# A nanobody against the thioesterase YbgC

The starting design is a nanobody that sits against the bacterial acyl-CoA thioester hydrolase YbgC, covering a helix near the target's C-terminus while CDR3 reaches a neighbouring loop.

Target sequence: MLETLTPIRVRYAETDAMGIVHHAVYPVWMELGRSEFLRAQGQGYSEWEAQGIFMSVGELKVRYRSPARYDELVQVRTWLKEAGRRRVVFGYEVTRDGQRLAEGESIHIVTGPDGRARVLPDALLAQVAGAVRS

Starting nanobody: EVQLLESGGGEVQPGGSLRLSCAASGFTLGDYTMSWYRQAPGKQREWVSVITADGVTKYAESVKGRFTISRDNAKNTLYLQMSSLRAEDTAVYYCTSVTNDDEDPDRLSLYWGQGTLVTVKP

This is the structural model for those sequences.
């Protein structure tokens, strides 16, 4: 089973007046985790895009459990739930010192630079297919 | 019935070489994308190399220049030539194939071999 842990120090700009991280920030953290996960497989997002392959978000789910606060160190755990030729599904867990703060899932459609559906090239698919958590 | 059978693992000194083989049965290996993965003790499984049906090869950064993936379609066999071996290359090596589901082209079938152990002695 392959996963990555991405550390994030919560910044002041990510919080509201009470010092609590705004709910819309978590998708940004999850995107960073997803980018680092792909980099760990050998090529990051930018290298995929240079080959004309884009992963457009089709659906994002986030469940919020406990707040994060300014200056806390959080971890985004990212793994691959599904990898297919036309779509990819990621899972996410955001923690602080082992405490779950949020969890999520994103469904991505493989597209070209024109936004039309594409099939993931076999060489790129092979880099991630064996990393899918069963 | 699809089967993948790895062989060629063993003990080797640092800087040494080994060639791993993966014999395929139940399908024509040259028509499919084939990969090597490895799993070191206490570590997560990681991708090593791929060869596509049309012969495109790619390698993980940690093995580039030291490992070469190839196949012999007449023998229906995939190879991994490993050279300049290091302690961090110690792992069980797995052969995989990726095939399409006949009923749903968006679904994949992954087949895995049993693995072969490579030990690079300190």
């Amino acid at each position: 089973m392959l996963e990555t842990l991405t550390p994030i120090r919560v910044r002041y700009a990510e919080t509201d007046a009470m010092g609590i991280v705004h709910h819309a920030v978590y998708p940004v953290w999850m995107e960073l985790g997803r980018s680092e996960f792909l980099r760990a497989q050998g090529q990051g997002y930018s290298e995929w895009e240079a080959q004309g392959i884009f992963m457009s978000v089709g659906e994002l789910k986030v469940r919020y459990r406990s707040p994060a606060r300014y200056d806390e160190l959080v971890q985004v755990r990212t793994w691959l739930k599904e990898a297919g030729r036309r779509r990819v599904v990621f899972g996410y867990e955001v923690t602080r010192d082992g405490q779950r703060l949020a969890e999520g899932e994103s469904i991505h459609i493989v597209t070209g630079p024109d936004g039309r559906a594409r099939v993931l090239p076999d060489a790129l698919l092979a880099q991630v297919a064996g990393a899918v958590r069963s | 019935e699809v089967q993948l059978l790895e062989s060629g693992g063993g003990e080797v000194q640092p800087g040494g070489s080994l060639r791993l083989s993966c014999a395929a049965s139940g399908f024509t290996l040259g028509d499919y994308t084939m990969s090597w993965y490895r799993q070191a003790p206490g570590k997560q499984r990681e991708w090593v190399s791929v060869i596509t049906a049309d012969g495109v090869t790619k390698y993980a950064e940690s093995v580039k220049g030291r490992f070469t993936i190839s196949r012999d379609n007449a023998k229906n066999t995939l190879y991994l030539q490993m050279s300049s071996l290091r302690a961090e290359d110690t792992a069980v090596y797995y052969c995989t194939s990726v095939t399409n589901d006949d009923e749903d082209p968006d679904r994949l079938s992954l087949y895995w071999g049993q693995g072969t152990l490579v030990t690079v002695k300190p």

Numbering is sequential along each chain, with no antibody scheme. Along the helix, binder Thr33, Val50 and Thr52 cover target Asp122, Ala123 and Ala126, while binder Leu108 and Leu110 rest on target Leu125 and Ala129. The framework holds the helix's far end. At the loop, binder Asn100 hydrogen-bonds to target Arg85, and binder Asp106 forms a salt bridge with target Arg86.

Every structure, gain, loss and neutral result here is computed rather than measured. Each mutant is made from, and compared with, the best design so far, called the incumbent.

## CDR3 and the CDR2 face

Problem 1. Can leucine 108 to isoleucine be regarded as beneficial for engaging the target?

Solution. Yes, it is predicted to be beneficial, and the mutant becomes the incumbent. This CDR3 residue keeps its contact with target Leu125, adds one with Ala129 and forms a backbone hydrogen bond with target Ala83. Branching nearer the backbone may seat the loop differently.

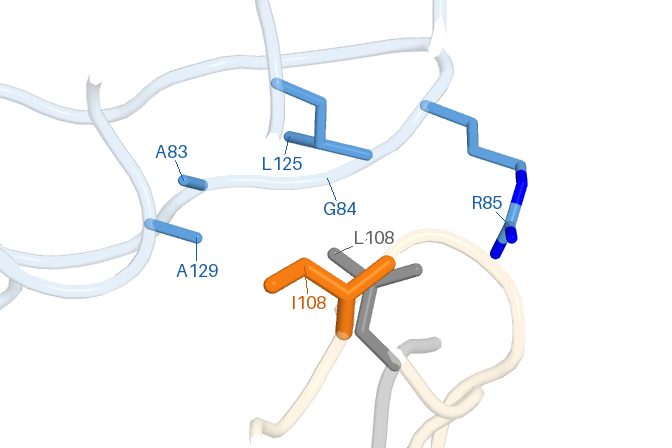
Leucine 108 (gray) to isoleucine (orange), with target Ala83, Leu125 and Ala129 among the residues in blue. Each close-up shows one of several predicted models, with close polar atoms joined by dashes; the text counts only contacts that most of the models share.

Problem 2. Is lysine 58 to aspartate, with valine 98 to alanine, deleterious to binding?

Solution. No; the pair is computed to be advantageous and is carried forward. In CDR2, position 58 trades target Gln51 and Ala123 for a hydrogen bond to target Gln43. Position 98 gives up a marginal contact, and binder Thr33 loses its hold on target Asp122. Neither mutation can be credited alone.

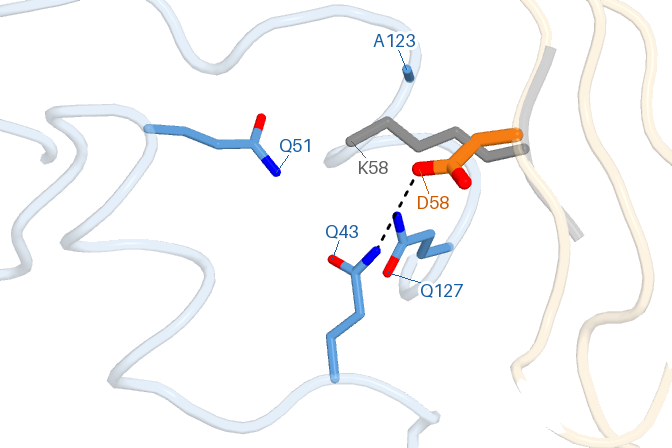
Lysine 58 to aspartate, with target Gln43, Gln51 and Ala123.

Problem 3. Does valine 50 to isoleucine, with proline 105 to alanine, weaken or strengthen the association?

Solution. It greatly weakens the predicted association. Binder Val50 lay against target Ala123 and Ala126, and the backbone of binder Pro105 bonded to target Arg85. The mutant cannot be placed reliably, so crowding at the helix and a loosened CDR3 are only possibilities.

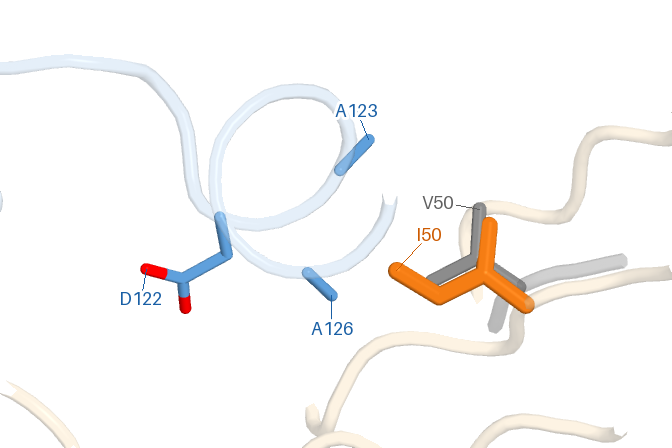
Valine 50 to isoleucine, laid onto the incumbent's pose, with target Ala123 and Ala126.

Problem 4. Can arginine 107 to histidine be considered beneficial?

Solution. No, it is predicted to be inconsequential, and the incumbent stands. Both side chains lie against target Glu82, suggesting that this CDR3 contact does not need a full positive charge.

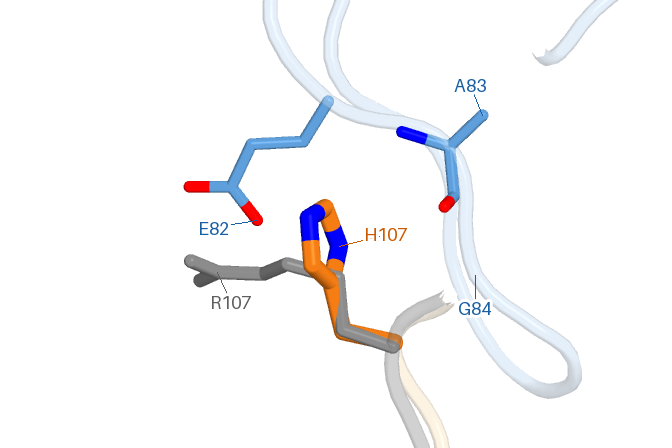
Arginine 107 to histidine, with target Glu82, Ala83 and Gly84.

Problem 5. Is leucine 110 to glutamate deleterious to binding?

Solution. Yes, severely so in the prediction. Glutamate still touches target Ala129 and adds a hydrogen bond to the backbone of target Gly130, while binder Pro105 loses its bond to target Arg85. One new bond probably cannot repay stripping water from a charge against a nonpolar surface.

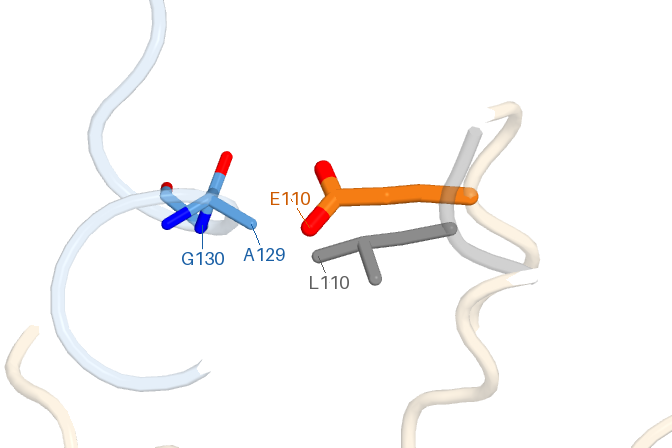
Leucine 110 to glutamate, with target Ala129 and Gly130.

Problem 6. Does returning isoleucine 108 to leucine weaken or strengthen the association?

Solution. It strengthens the modelled association, giving a new incumbent. Either residue contacts target Leu125, but binder Asp106 now gains contact with target Gly84 and a bond to the backbone of target Arg85. The opposite swap helped before positions 58 and 98 changed, so the preference may depend on context or reflect variation between predictions.

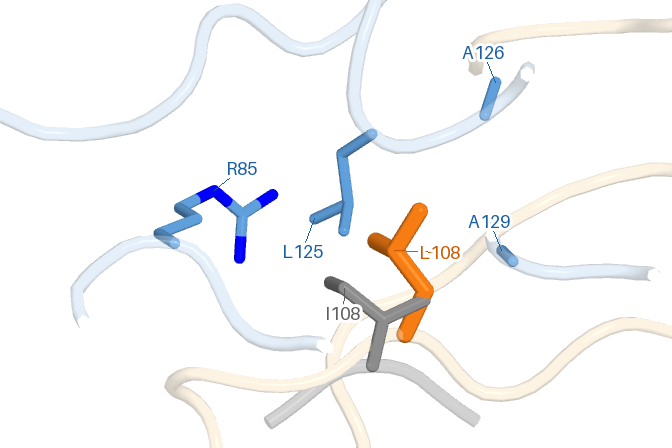
Isoleucine 108 to leucine, with target Arg85, Leu125 and Ala129.

## The target helix and the arginine loop

Problem 7. Can threonine 33 to alanine, with threonine 52 to tryptophan, be regarded as beneficial?

Solution. No, the pair is predicted to be highly detrimental. Binder Thr33 only grazed the helix, while binder Thr52 rested on target Ala123. No dependable pose emerges. Tryptophan may be too bulky here, but the two effects cannot be separated.

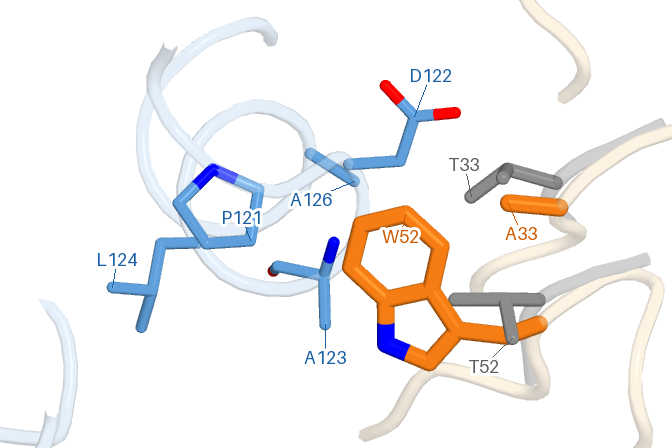
Threonine 52 to tryptophan and threonine 33 to alanine, laid onto the incumbent's pose, with target Asp122, Ala123 and Ala126.

Problem 8. Is leucine 108 to tyrosine deleterious to binding?

Solution. Yes, the computed loss is large. Tyrosine keeps target Leu125 and also reaches Arg85 and Ala129, but binder Pro105 loses its bond to that arginine and binder Trp47 leaves target Gly42. The ring may shift the surrounding interface to make room.

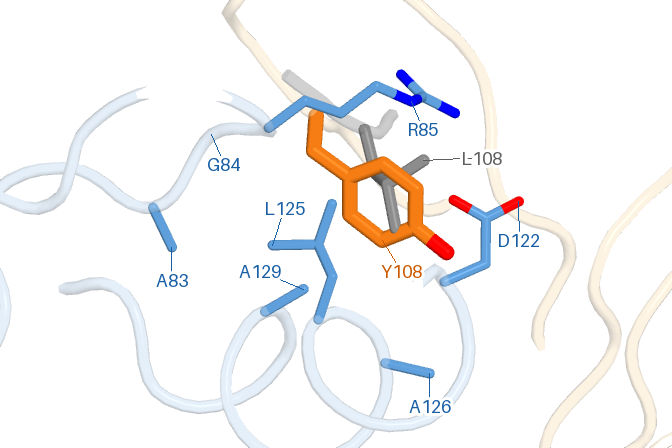
Leucine 108 to tyrosine, with target Arg85, Leu125 and Ala129.

Problem 9. Does aspartate 106 to tyrosine weaken or strengthen the association?

Solution. It is predicted to weaken it. The CDR3 aspartate pairs with the charge of target Arg86 and bonds to the backbone of target Arg85 and Arg86. Tyrosine still touches and hydrogen-bonds to both, but lacks the salt bridge and those side-chain bonds to the backbone. A compact carboxylate seems better suited to this basic loop.

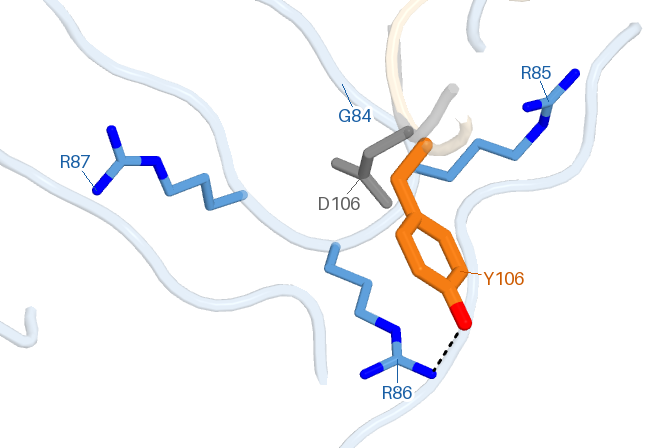
Aspartate 106 to tyrosine, with target Gly84, Arg85 and Arg86.

Problem 10. Can arginine 107 to isoleucine, with leucine 108 to methionine, be counted as beneficial?

Solution. No, the pair is inconsequential in the model and is not kept. Isoleucine settles on target Glu82, and methionine spreads from target Leu125 to Asp122, Ala126 and Ala129. Binder Asp106, however, loses hydrogen bonds to the target loop's backbone, so gains and losses may cancel.

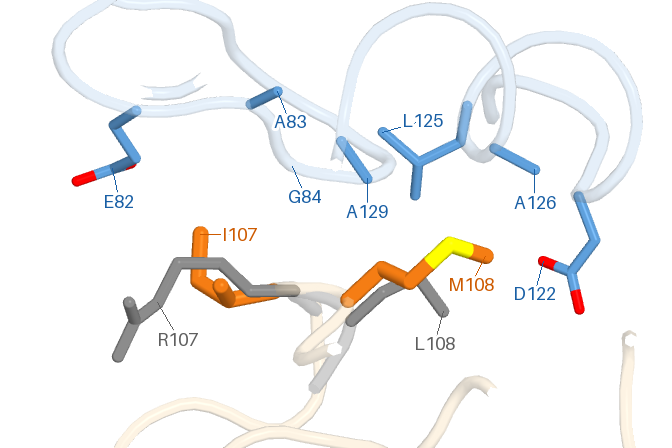
Arginine 107 to isoleucine and leucine 108 to methionine, with target Glu82, Leu125 and Ala129.

Problem 11. Is valine 50 to histidine, with aspartate 106 to tyrosine, deleterious to binding?

Solution. Yes, it is predicted to be strongly deleterious, leaving no trustworthy pose. Binder Val50 covered target Ala123, and binder Asp106 gripped the arginine loop. The tyrosine alone costs less, which suggests that the larger, more polar histidine adds to the harm.

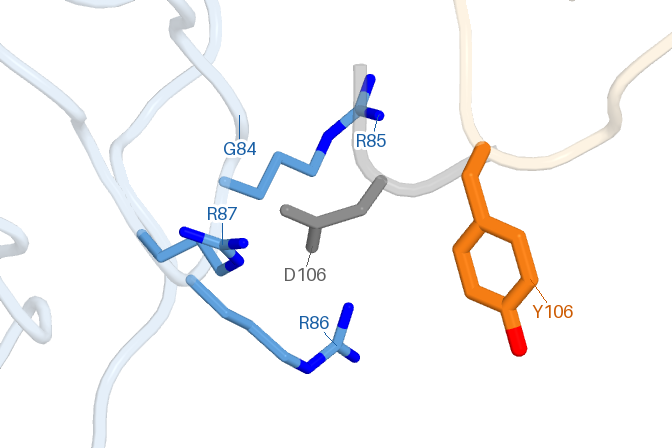
Aspartate 106 to tyrosine, laid onto the incumbent's pose, with target Arg85 and Arg86.

## CDR1 and CDR2 along the helix

Problem 12. Does serine 35 to threonine weaken or strengthen the association?

Solution. It is expected to do neither, and serine stays. Both residues merely brush target Ala126, so there appears to be room for a methyl group. A new bond from binder Tyr37 to the backbone of target Gln127 brings no evident advantage.

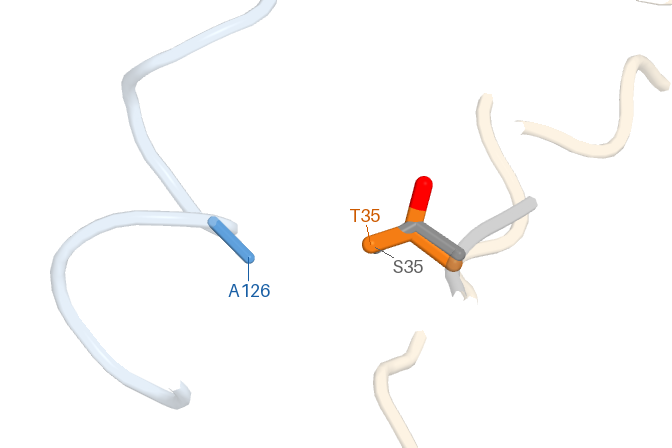
Serine 35 to threonine, with target Ala126.

Problem 13. Can threonine 33 to asparagine be regarded as beneficial?

Solution. No, it is computed to be very detrimental. Asparagine turns a glancing contact with target Asp122 into close packing and a hydrogen bond. Elsewhere, binder Trp47 leaves target Gly42 and binder Asp106 loses part of its hold on the loop. The local gain may come at the expense of the overall fit.

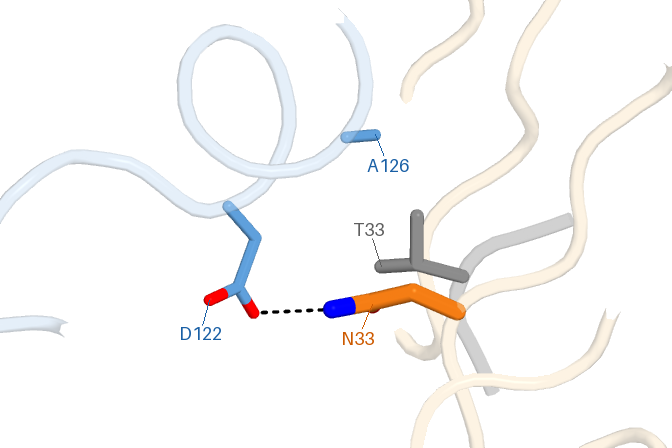
Threonine 33 to asparagine, with target Asp122 and Ala126.

Problem 14. Is threonine 52 to glycine deleterious to binding?

Solution. Yes, it is predicted to be deleterious. Without a side chain, this CDR2 position no longer holds target Ala123, and binder Asp106 also slips from target Gly84. Lost packing and a more flexible backbone are both plausible causes.

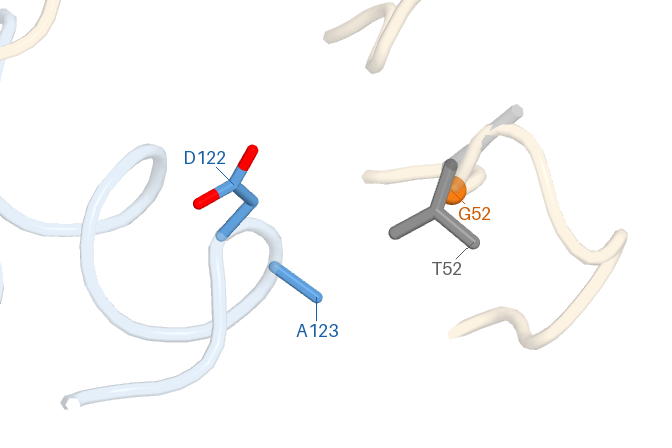
Threonine 52 to glycine, with target Asp122 and Ala123.

## Nonpolar and polar sites around the helix

Problem 15. Does leucine 110 to glutamate, now with leucine at 108, weaken or strengthen the association?

Solution. It sharply weakens the modelled association. The leucine rested on target Ala129, and this time the mutant finds no convincing placement. A large loss in both backgrounds supports a preference for a nonpolar side chain.

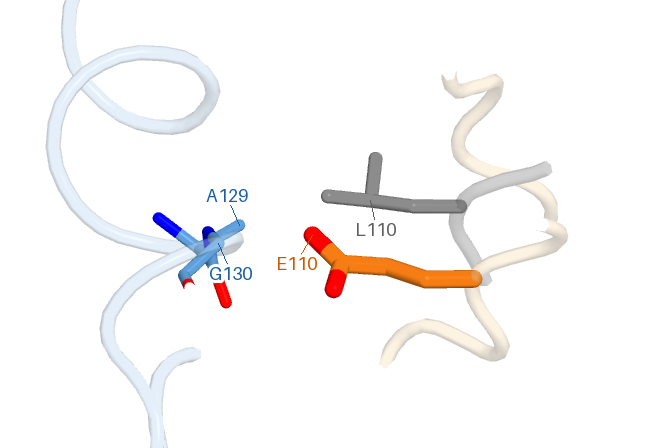
Leucine 110 to glutamate, with target Ala129 and Gly130.

Problem 16. Can asparagine 100 to glutamate be considered beneficial?

Solution. No, the predicted effect is inconsequential, and asparagine stays. Its hydrogen bond to target Arg85 disappears, and glutamate makes no lasting contact despite its complementary charge. That CDR3 bond therefore seems dispensable.

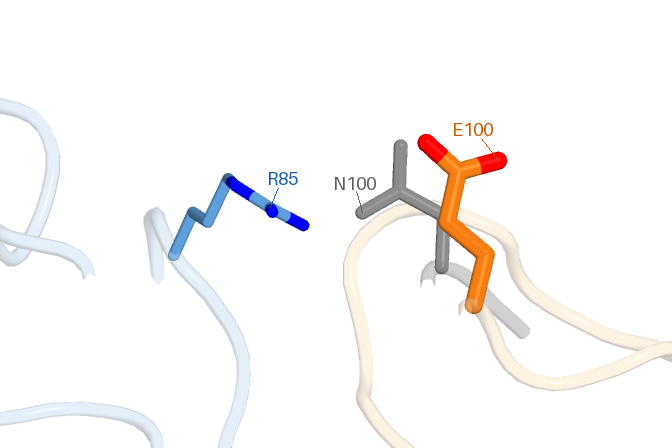
Asparagine 100 to glutamate, with target Arg85.

Problem 17. Is threonine 33 to alanine, with aspartate 58 to lysine, deleterious to binding?

Solution. Yes, the predicted loss is large, and the pose is too uncertain to read. Binder Asp58 bonded to target Gln43, while binder Thr33 skimmed the helix. Every mutant altering Thr33 fares much worse, but the charge reversal at 58 could also be responsible.

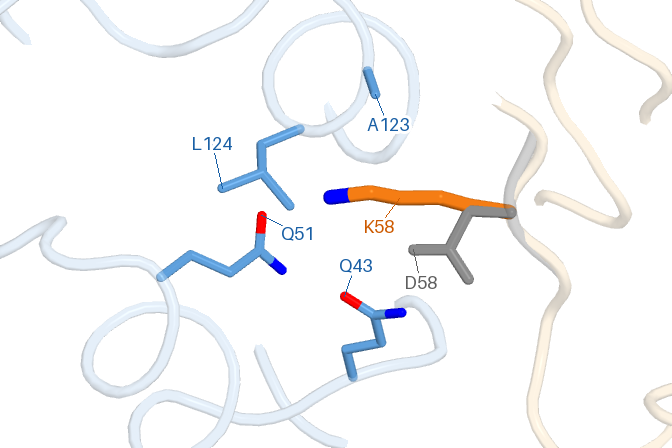
Aspartate 58 to lysine, laid onto the incumbent's pose, with target Gln43, Gln51 and Ala123.

## The whole interface

The best design is the mutant of Problem 6, predicted to bind far better than the start, with a moderately confident interface. Because position 108 returns to leucine, it differs only by lysine 58 to aspartate and valine 98 to alanine.

Final nanobody: EVQLLESGGGEVQPGGSLRLSCAASGFTLGDYTMSWYRQAPGKQREWVSVITADGVTDYAESVKGRFTISRDNAKNTLYLQMSSLRAEDTAVYYCTSATNDDEDPDRLSLYWGQGTLVTVKP

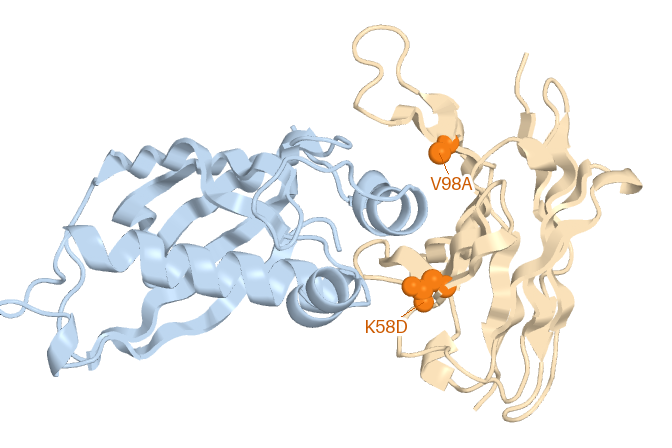
The final complex, with the target pale blue, the binder pale orange and the side chains that differ from the start as orange spheres.

The predictions favor a binder that holds both the helix and the arginine loop. On the helix, they favor aliphatic side chains, with binder Leu108 on target Leu125 and binder Leu110 on target Ala129, and compact binder Val50 and Thr52 over target Ala123. At the loop, they favor aspartate at binder position 106, paired with target Arg86. Binder Asp58, bonded to target Gln43, is favored jointly with Ala98. Framework Tyr37, Gln44, Arg45, Trp47 and Trp112 complete the modelled interface, although no mutant tests them.

Binder positions 35, 100 and 107 tolerate the substitutions tried. The predictions favor keeping Thr33 and avoiding glutamate at 110, tyrosine at 106 or 108, and glycine at 52. Larger residues at 50 or 52 also look risky, though they appear only in double mutants. Extra contacts are not favored for their own sake, particularly when CDR3 gives up bonds to the arginine loop.